Biochemist: The target is a PepSY domain-containing protein from Rhodobacterales: MTRAIALIAAVLAGPALADDDCFVPMADWHPRAAVAEMAQDQGWTVRRIKIDDGCYEIKGRDQTGRRVEVKLHPGTLEVIEIEYDEEDDDD

The starting antibody Fv, with its heavy chain (HC) and light chain (LC) each numbered sequentially, is: VH: QVQLVQSGSELKKPGASVKVSCKASGYTFPANDMNWVRQAPGQGLEWMGWILASGSGPTYAQGFTGRFVFSLDTSVSTAYLQISSLKAEDTAVYYCARPLVVDDGDEITFHGLGVWGQGTTVTVSS VL: DIQMTQSPSTLSASVGDRVTITCRASQSVSNYLAWYQQKPGKAPKLLIYKASSLQSGVPSRFSGSGSGTEFTLTISSLQPDDFATYYCQQDYNTVYTFGQGTKLEIK

Folding the sequences together gives this model.
Amino acid sequence: MTRAIALIAAVLAGPALADDDCFVPMADWHPRAAVAEMAQDQGWTVRRIKIDDGCYEIKGRDQTGRRVEVKLHPGTLEVIEIEYDEEDDDD
Amino acid sequence: QVQLVQSGSELKKPGASVKVSCKASGYTFPANDMNWVRQAPGQGLEWMGWILASGSGPTYAQGFTGRFVFSLDTSVSTAYLQISSLKAEDTAVYYCARPLVVDDGDEITFHGLGVWGQGTTVTVSS
Amino acid sequence: DIQMTQSPSTLSASVGDRVTITCRASQSVSNYLAWYQQKPGKAPKLLIYKASSLQSGVPSRFSGSGSGTEFTLTISSLQPDDFATYYCQQDYNTVYTFGQGTKLEIK
Repeated sequence: MTRAIALIAAVLAGPALADDDCFVPMADWHPRAAVAEMAQDQGWTVRRIKIDDGCYEIKGRDQTGRRVEVKLHPGTLEVIEIEYDEEDDDD
Repeated sequence: QVQLVQSGSELKKPGASVKVSCKASGYTFPANDMNWVRQAPGQGLEWMGWILASGSGPTYAQGFTGRFVFSLDTSVSTAYLQISSLKAEDTAVYYCARPLVVDDGDEITFHGLGVWGQGTTVTVSS
Repeated sequence: DIQMTQSPSTLSASVGDRVTITCRASQSVSNYLAWYQQKPGKAPKLLIYKASSLQSGVPSRFSGSGSGTEFTLTISSLQPDDFATYYCQQDYNTVYTFGQGTKLEIK
């Protein structure tokens, strides 16, 4: 009885809270090709697609030529965040 | 590997129209844009613009905003360049080209023009 | 538009020579610069991307350097197959531009 309670508490501690913004099982992820298609549908010119903090991240330019970074939910491809960067982007 | 195969050479009279095709094959990853590049005889390379599959439409370089029309048919993986009201100065080789795609497992990046069609020669003469 | 200026316009060299071609941008393009080789009657071939990254299948005698406004393409030991025209191109913004080209001729 008491040993089961201690084990349940240890199991419920889960992984340490990471800075990951998305917690999506890998089986539920859209492929990176779908991310590229979604970006084209938005009129974005894509420079980079990567996985960061458990989310997809797109770096590129929007339909007006402004530099953007876009965070996407990998399971739904919904936009979580859009940031506009300065033109001085060396990466 | 991705290949771009363009339609054959064209001989046209001034005032006619031409439509150059560029078919992508072996393509497994949606590229960003299809670019068009012109090279007049004995001249350098000239970027004409690009087209995305999106509804935002094509982007044209300055000097190509009039008689030049880019289009896509994604159902057959084919891009088109149409030139109307042809002039002798339109005599050139026309290339389609796509970005280099680099996938290192952690990220995908896009650079320059890594894949080129073989070119289509359009000759406009009286 | 960002103007790209190459020098020299024509370069004569012998097999075995070390060759340097320069490309200057009218404003900073960071490292968003590519180099191409073109032989007569053929499509351009990408040699270098991201200023210094060697494209797959390109011989290691080719190298690129620079950032911002000044870039160089170097061929460390010229081979017969390297006689061609070379172009730089910026892909920094939504309007790409090529340099005017450098024709590399046998001396």

Structural biologist: All the structures and outcomes here are computed, and none has been measured in an experiment.

Biochemist: What happens in the first trial, HC N32S + LC Y32L?

Structural biologist: Predicted affinity decreases. Originally, HC N32 in CDR-H1 only grazes target Q40, while LC Y32 in CDR-L1 rests against target R47. An aromatic face suits arginine, and leucine lacks one, which may matter. But the variant has no reliable pose, and neither substitution can be blamed individually. The starting design remains the incumbent.

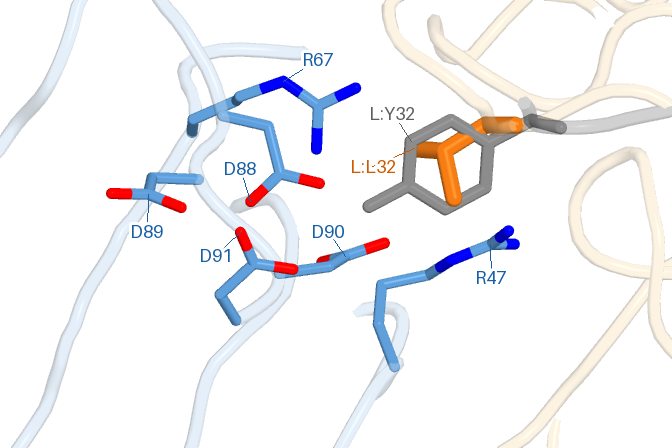
LC Y32L is shown near target R47, R67 and D88 to D91, with the old side chain gray, the new one orange and target residues blue. Each close-up shows one of several predicted models, with close polar atoms joined by dashes; a bond that most other predictions lack is treated as absent in the text.

Biochemist: And HC A31E + I108V?

Structural biologist: That pair is expected to hurt badly. The backbone of HC A31 hydrogen-bonds to target Q40. HC I108, in CDR-H3, lies against target R32 and pairs backbone to backbone with target I49. Glutamate adds bulk and charge, and valine trims a packing surface. Either could be responsible, and the new pose is too uncertain to interpret.

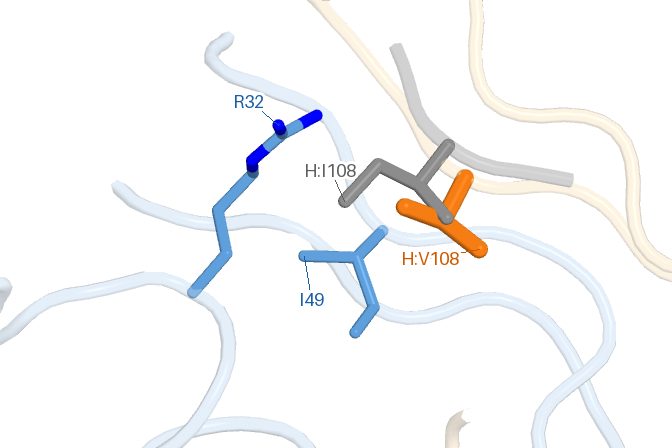
HC I108V is shown with target R32 and I49.

Biochemist: What about HC S54N, in CDR-H2?

Structural biologist: It is predicted to improve binding, so it becomes the incumbent. Serine hydrogen-bonds to the backbone of target Q40 and packs against target Q40 and D41, at the end of a helix. Asparagine's amide, a good partner for exposed backbone, keeps the bond but loses the packing. The contacts alone don't explain the gain.

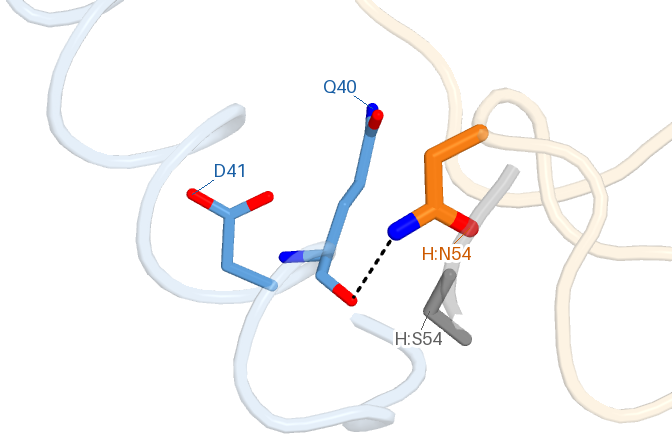
HC S54N is shown with target Q40 and D41, the old binder overlaid on the new pose.

Biochemist: With that in place, what does HC D103G do?

Structural biologist: Predicted affinity decreases sharply. The CDR-H3 aspartate forms a salt bridge with target R32, whereas glycine makes no lasting contact. New bonds from the HC G105 backbone to target R32 and between the HC D106 and target I51 backbones evidently don't compensate. HC P30 also leaves target E37. The lost charge pair and a looser loop are plausible causes.

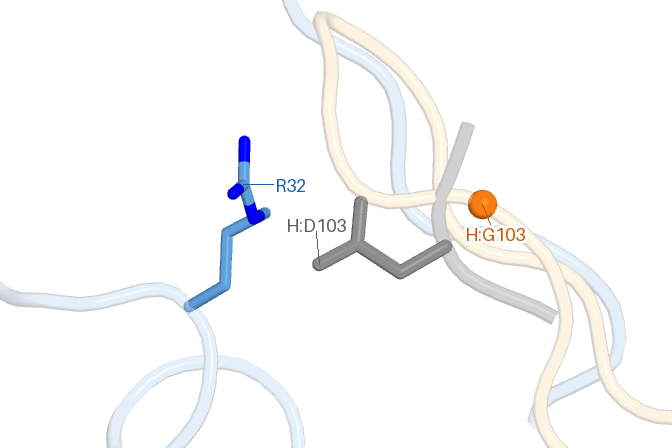
HC D103G is shown with target R32.

Biochemist: And HC D103E at the same position?

Structural biologist: This too is expected to hurt greatly, although glutamate keeps the salt bridge to target R32. The HC D106 backbone gains a bond to that arginine, while HC N54 loses its bond to target Q40. Taking both variants together, I infer that charge is not enough and that aspartate's shorter reach positions the loop better. The incumbent keeps HC D103.

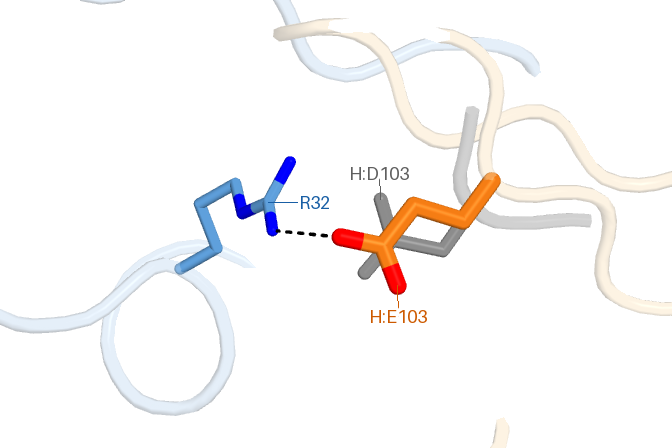
HC D103E is shown with target R32.

Biochemist: How does HC T109I + LC Y92F fare?

Structural biologist: It is predicted to impair binding severely. In the incumbent, HC T109 leans on target R48, and LC Y92 in CDR-L3 bonds through its backbone to target R61. Both substitutions remove a hydroxyl beside an arginine-rich surface, which may favor polar neighbors. Without a dependable pose, I can't say which matters.

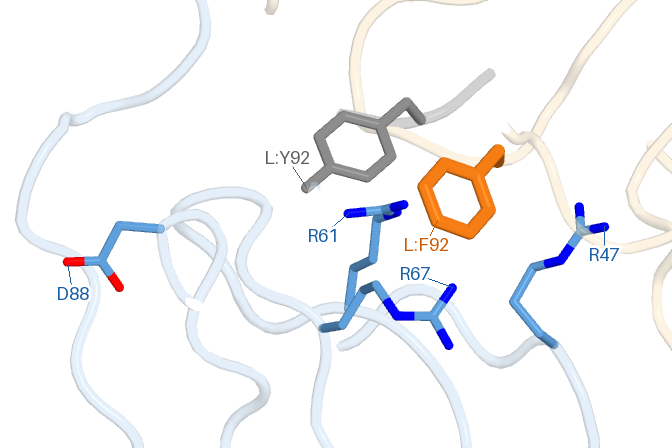
LC Y92F is shown with target R47, R61, R67 and D88.

Biochemist: Next is HC F110V, in CDR-H3.

Structural biologist: Predicted affinity decreases. Like phenylalanine, valine packs against target V46 and R47 and pairs with the R47 backbone. What changes is CDR-H1. HC P30 moves from target A33 and E37 to V46 and I49, HC A31 loses its bond to target Q40, and HC N32 gains one to the target W44 backbone. The large ring may help set how the antibody sits.

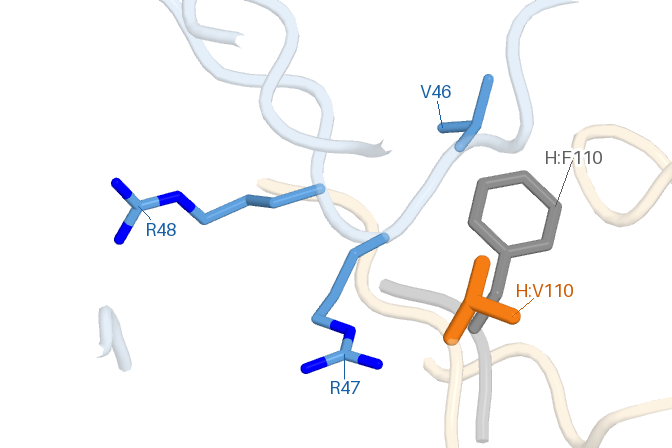
HC F110V is shown with target V46, R47 and R48.

Biochemist: What about LC T94D, in CDR-L3?

Structural biologist: That is expected to hurt. Both residues pack against target R61, but aspartate forms no salt bridge with it. Burying a charge without a well-placed partner could be costly. HC A31 gains packing on target A36, and HC L52 and N54 on target Q40, yet the incumbent stays ahead.

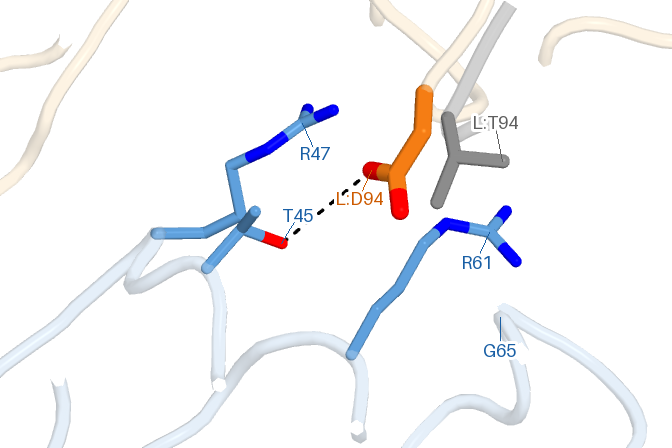
LC T94D is shown with target T45, R47, R61 and G65.

Biochemist: And HC F29W, in CDR-H1?

Structural biologist: It is predicted to impair binding. Phenylalanine lies across target R32, A33 and A36 on the helix and reaches target I49 on the strand. Tryptophan keeps the helix contacts but loses I49, and HC P30 slips off target A33. The larger ring probably fits less well between helix and strand.

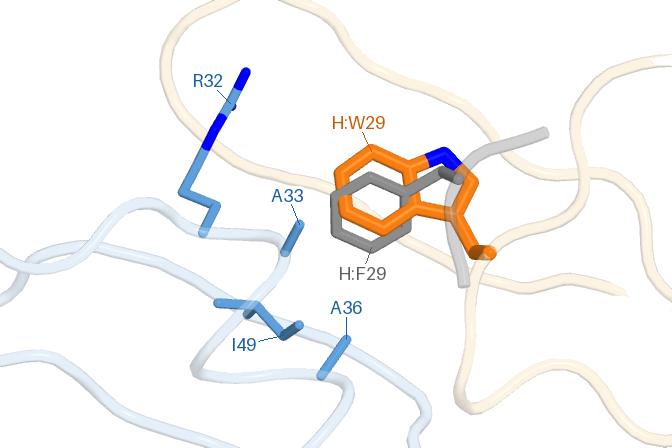
HC F29W is shown with target R32, A33, A36 and I49.

Biochemist: What does HC A31H do?

Structural biologist: Predicted affinity decreases steeply. Alanine's backbone bond to target Q40 disappears, and histidine only brushes target A36 and Q40. HC F29 loses target R32 and A36, and HC P30 loses target E37. Bulk here seems to push CDR-H1 off the helix. That would also fit the earlier glutamate result, though it came with a second substitution.

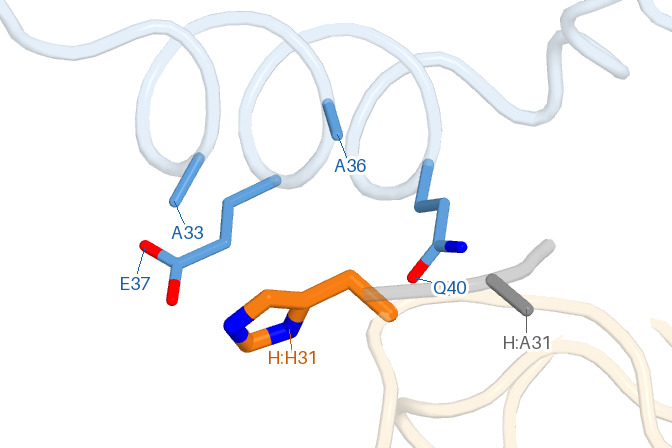
HC A31H is shown with target A33, A36, E37 and Q40.

Biochemist: Back at HC 110, how about F110I?

Structural biologist: It is expected to hurt a great deal. Isoleucine preserves the packing on target V46 and R47 and the backbone pairing. Again, though, HC P30 leaves target A33 and E37 for I49, and HC A31 loses its bond to target Q40, although HC N54 gains packing there. Neither branched aliphatic residue appears to replace the ring. Why isoleucine fares worse than valine is unclear from the contacts.

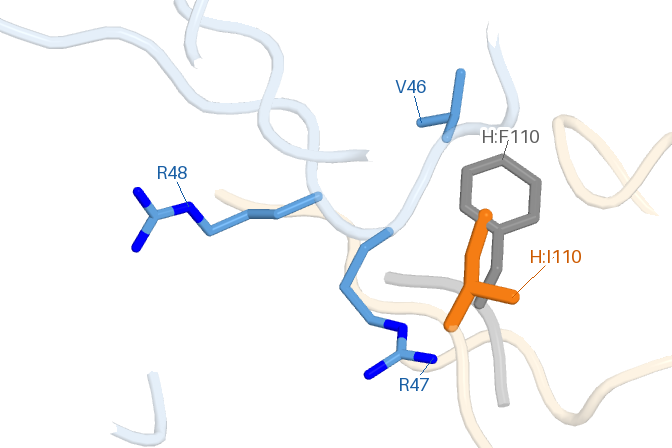
HC F110I is shown with target V46, R47 and R48.

Biochemist: And HC P99R, at the base of CDR-H3?

Structural biologist: Predicted affinity increases, making this the new incumbent. Proline has no steady contact with the target, while arginine reaches the backbone of target V46 and hydrogen-bonds to it, despite the like charge of target R47 nearby. Bonds also appear from the HC P30 backbone to target Q40 and from LC Y92 to target R67. HC L52 leaves target G43, and HC N54 loses its bond to target Q40. A long donor reaching the strand's backbone plausibly drives the gain, though removing proline may contribute.

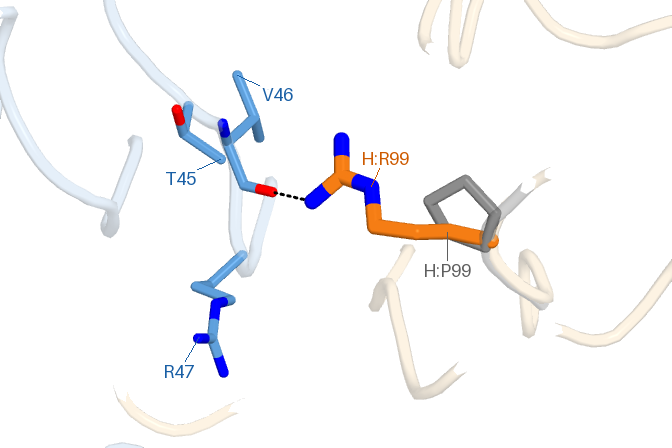
HC P99R is shown with target T45, V46 and R47.

Biochemist: On that background, what about HC D33N, in CDR-H1?

Structural biologist: Predicted affinity is essentially unchanged, so it isn't kept. Aspartate makes no stable contact, and the neutral amide only skims target T45. The backbones of HC A53 and N54 take over bonding to target Q40 from HC P30, HC A31 meets target A36, and HC R99 no longer sits close to target R47. These shifts appear to balance out.

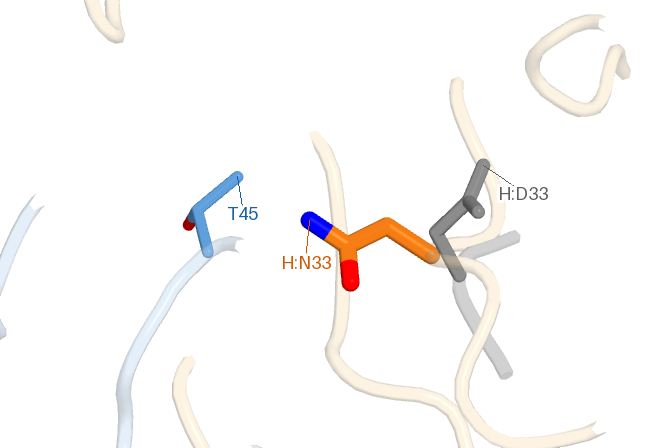
HC D33N is shown with target T45.

Biochemist: And HC N32G?

Structural biologist: It is expected to make little difference, and the incumbent stands. Asparagine now packs against target Q40 and hydrogen-bonds to it, while glycine bonds to Q40 through its backbone. HC A31 and L52 gain packing on target A36 and Q40 respectively, as HC F29 loses target R32 and HC P30 its bond to target Q40. The side chain seems dispensable when backbone can stand in.

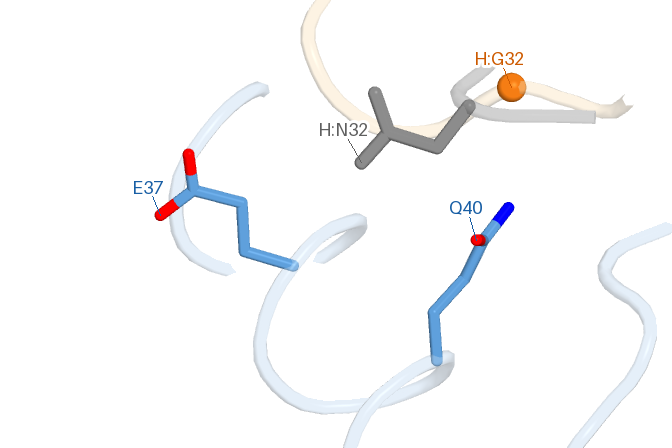
HC N32G is shown with target E37 and Q40.

Biochemist: What about HC D33N + P58T?

Structural biologist: Together they are predicted to improve binding, and both are kept. HC N33 now hydrogen-bonds to target T45, as HC W50 loses its packing there. Neither proline nor threonine at HC 58, in CDR-H2, makes steady contact. HC L52 returns to target G43, HC A31 meets target A36, the HC A53 backbone replaces that of HC P30 at target Q40, and HC R99 is clear of target R47. Since HC D33N alone changes little, P58T may help indirectly by letting CDR-H2 settle, but it is never tested by itself.

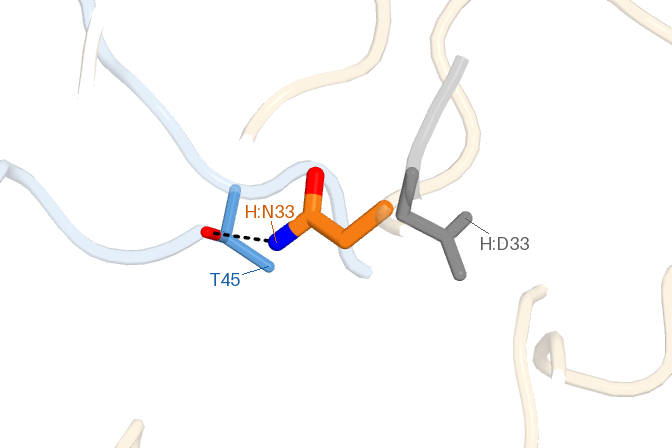
HC D33N, from the paired substitution, is shown with target T45.

Biochemist: Which design is best overall?

Structural biologist: That last one, with HC D33N + S54N + P58T + P99R and an unchanged LC. It has a confidently modelled interface and far higher predicted affinity than the start: VH: QVQLVQSGSELKKPGASVKVSCKASGYTFPANNMNWVRQAPGQGLEWMGWILANGSGTTYAQGFTGRFVFSLDTSVSTAYLQISSLKAEDTAVYYCARRLVVDDGDEITFHGLGVWGQGTTVTVSS VL: DIQMTQSPSTLSASVGDRVTITCRASQSVSNYLAWYQQKPGKAPKLLIYKASSLQSGVPSRFSGSGSGTEFTLTISSLQPDDFATYYCQQDYNTVYTFGQGTKLEIK

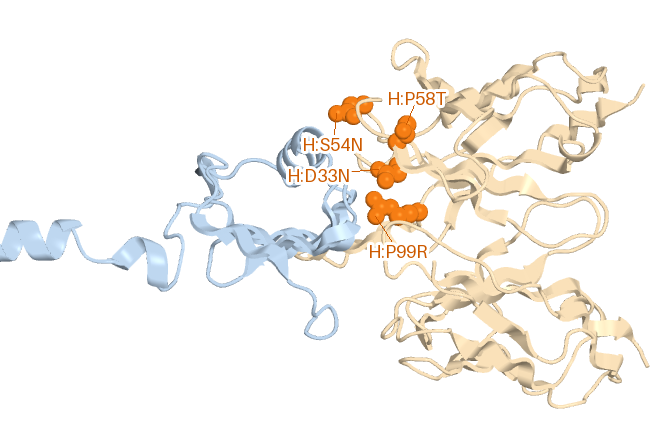
The final complex is shown with the target pale blue, the binder pale orange and the side chains that differ from the start as orange spheres.

Biochemist: So what does this target want from a binder?

Structural biologist: The predictions favor gripping its helix and adjacent strand together. On the helix, that means phenylalanine at HC 29 across target R32, A33 and A36, a small residue at HC 31, and specifically aspartate at HC 103 for target R32. Along the strand, HC I108 and F110 pair with the backbones of target I49 and R47, with the ring preferred at HC 110. LC Y32, D91, Y92 and T94 cover target R47 and R61.

The predicted gains come with hydrogen-bonding side chains: asparagine at HC 54 by target Q40, arginine at HC 99 for the target V46 backbone, and asparagine at HC 33 for target T45 when accompanied by HC T58.

The predictions disfavor extra bulk at HC 29 or 31, glycine or glutamate at HC 103, branched aliphatics at HC 110, and aspartate at LC 94, even with an arginine beside it.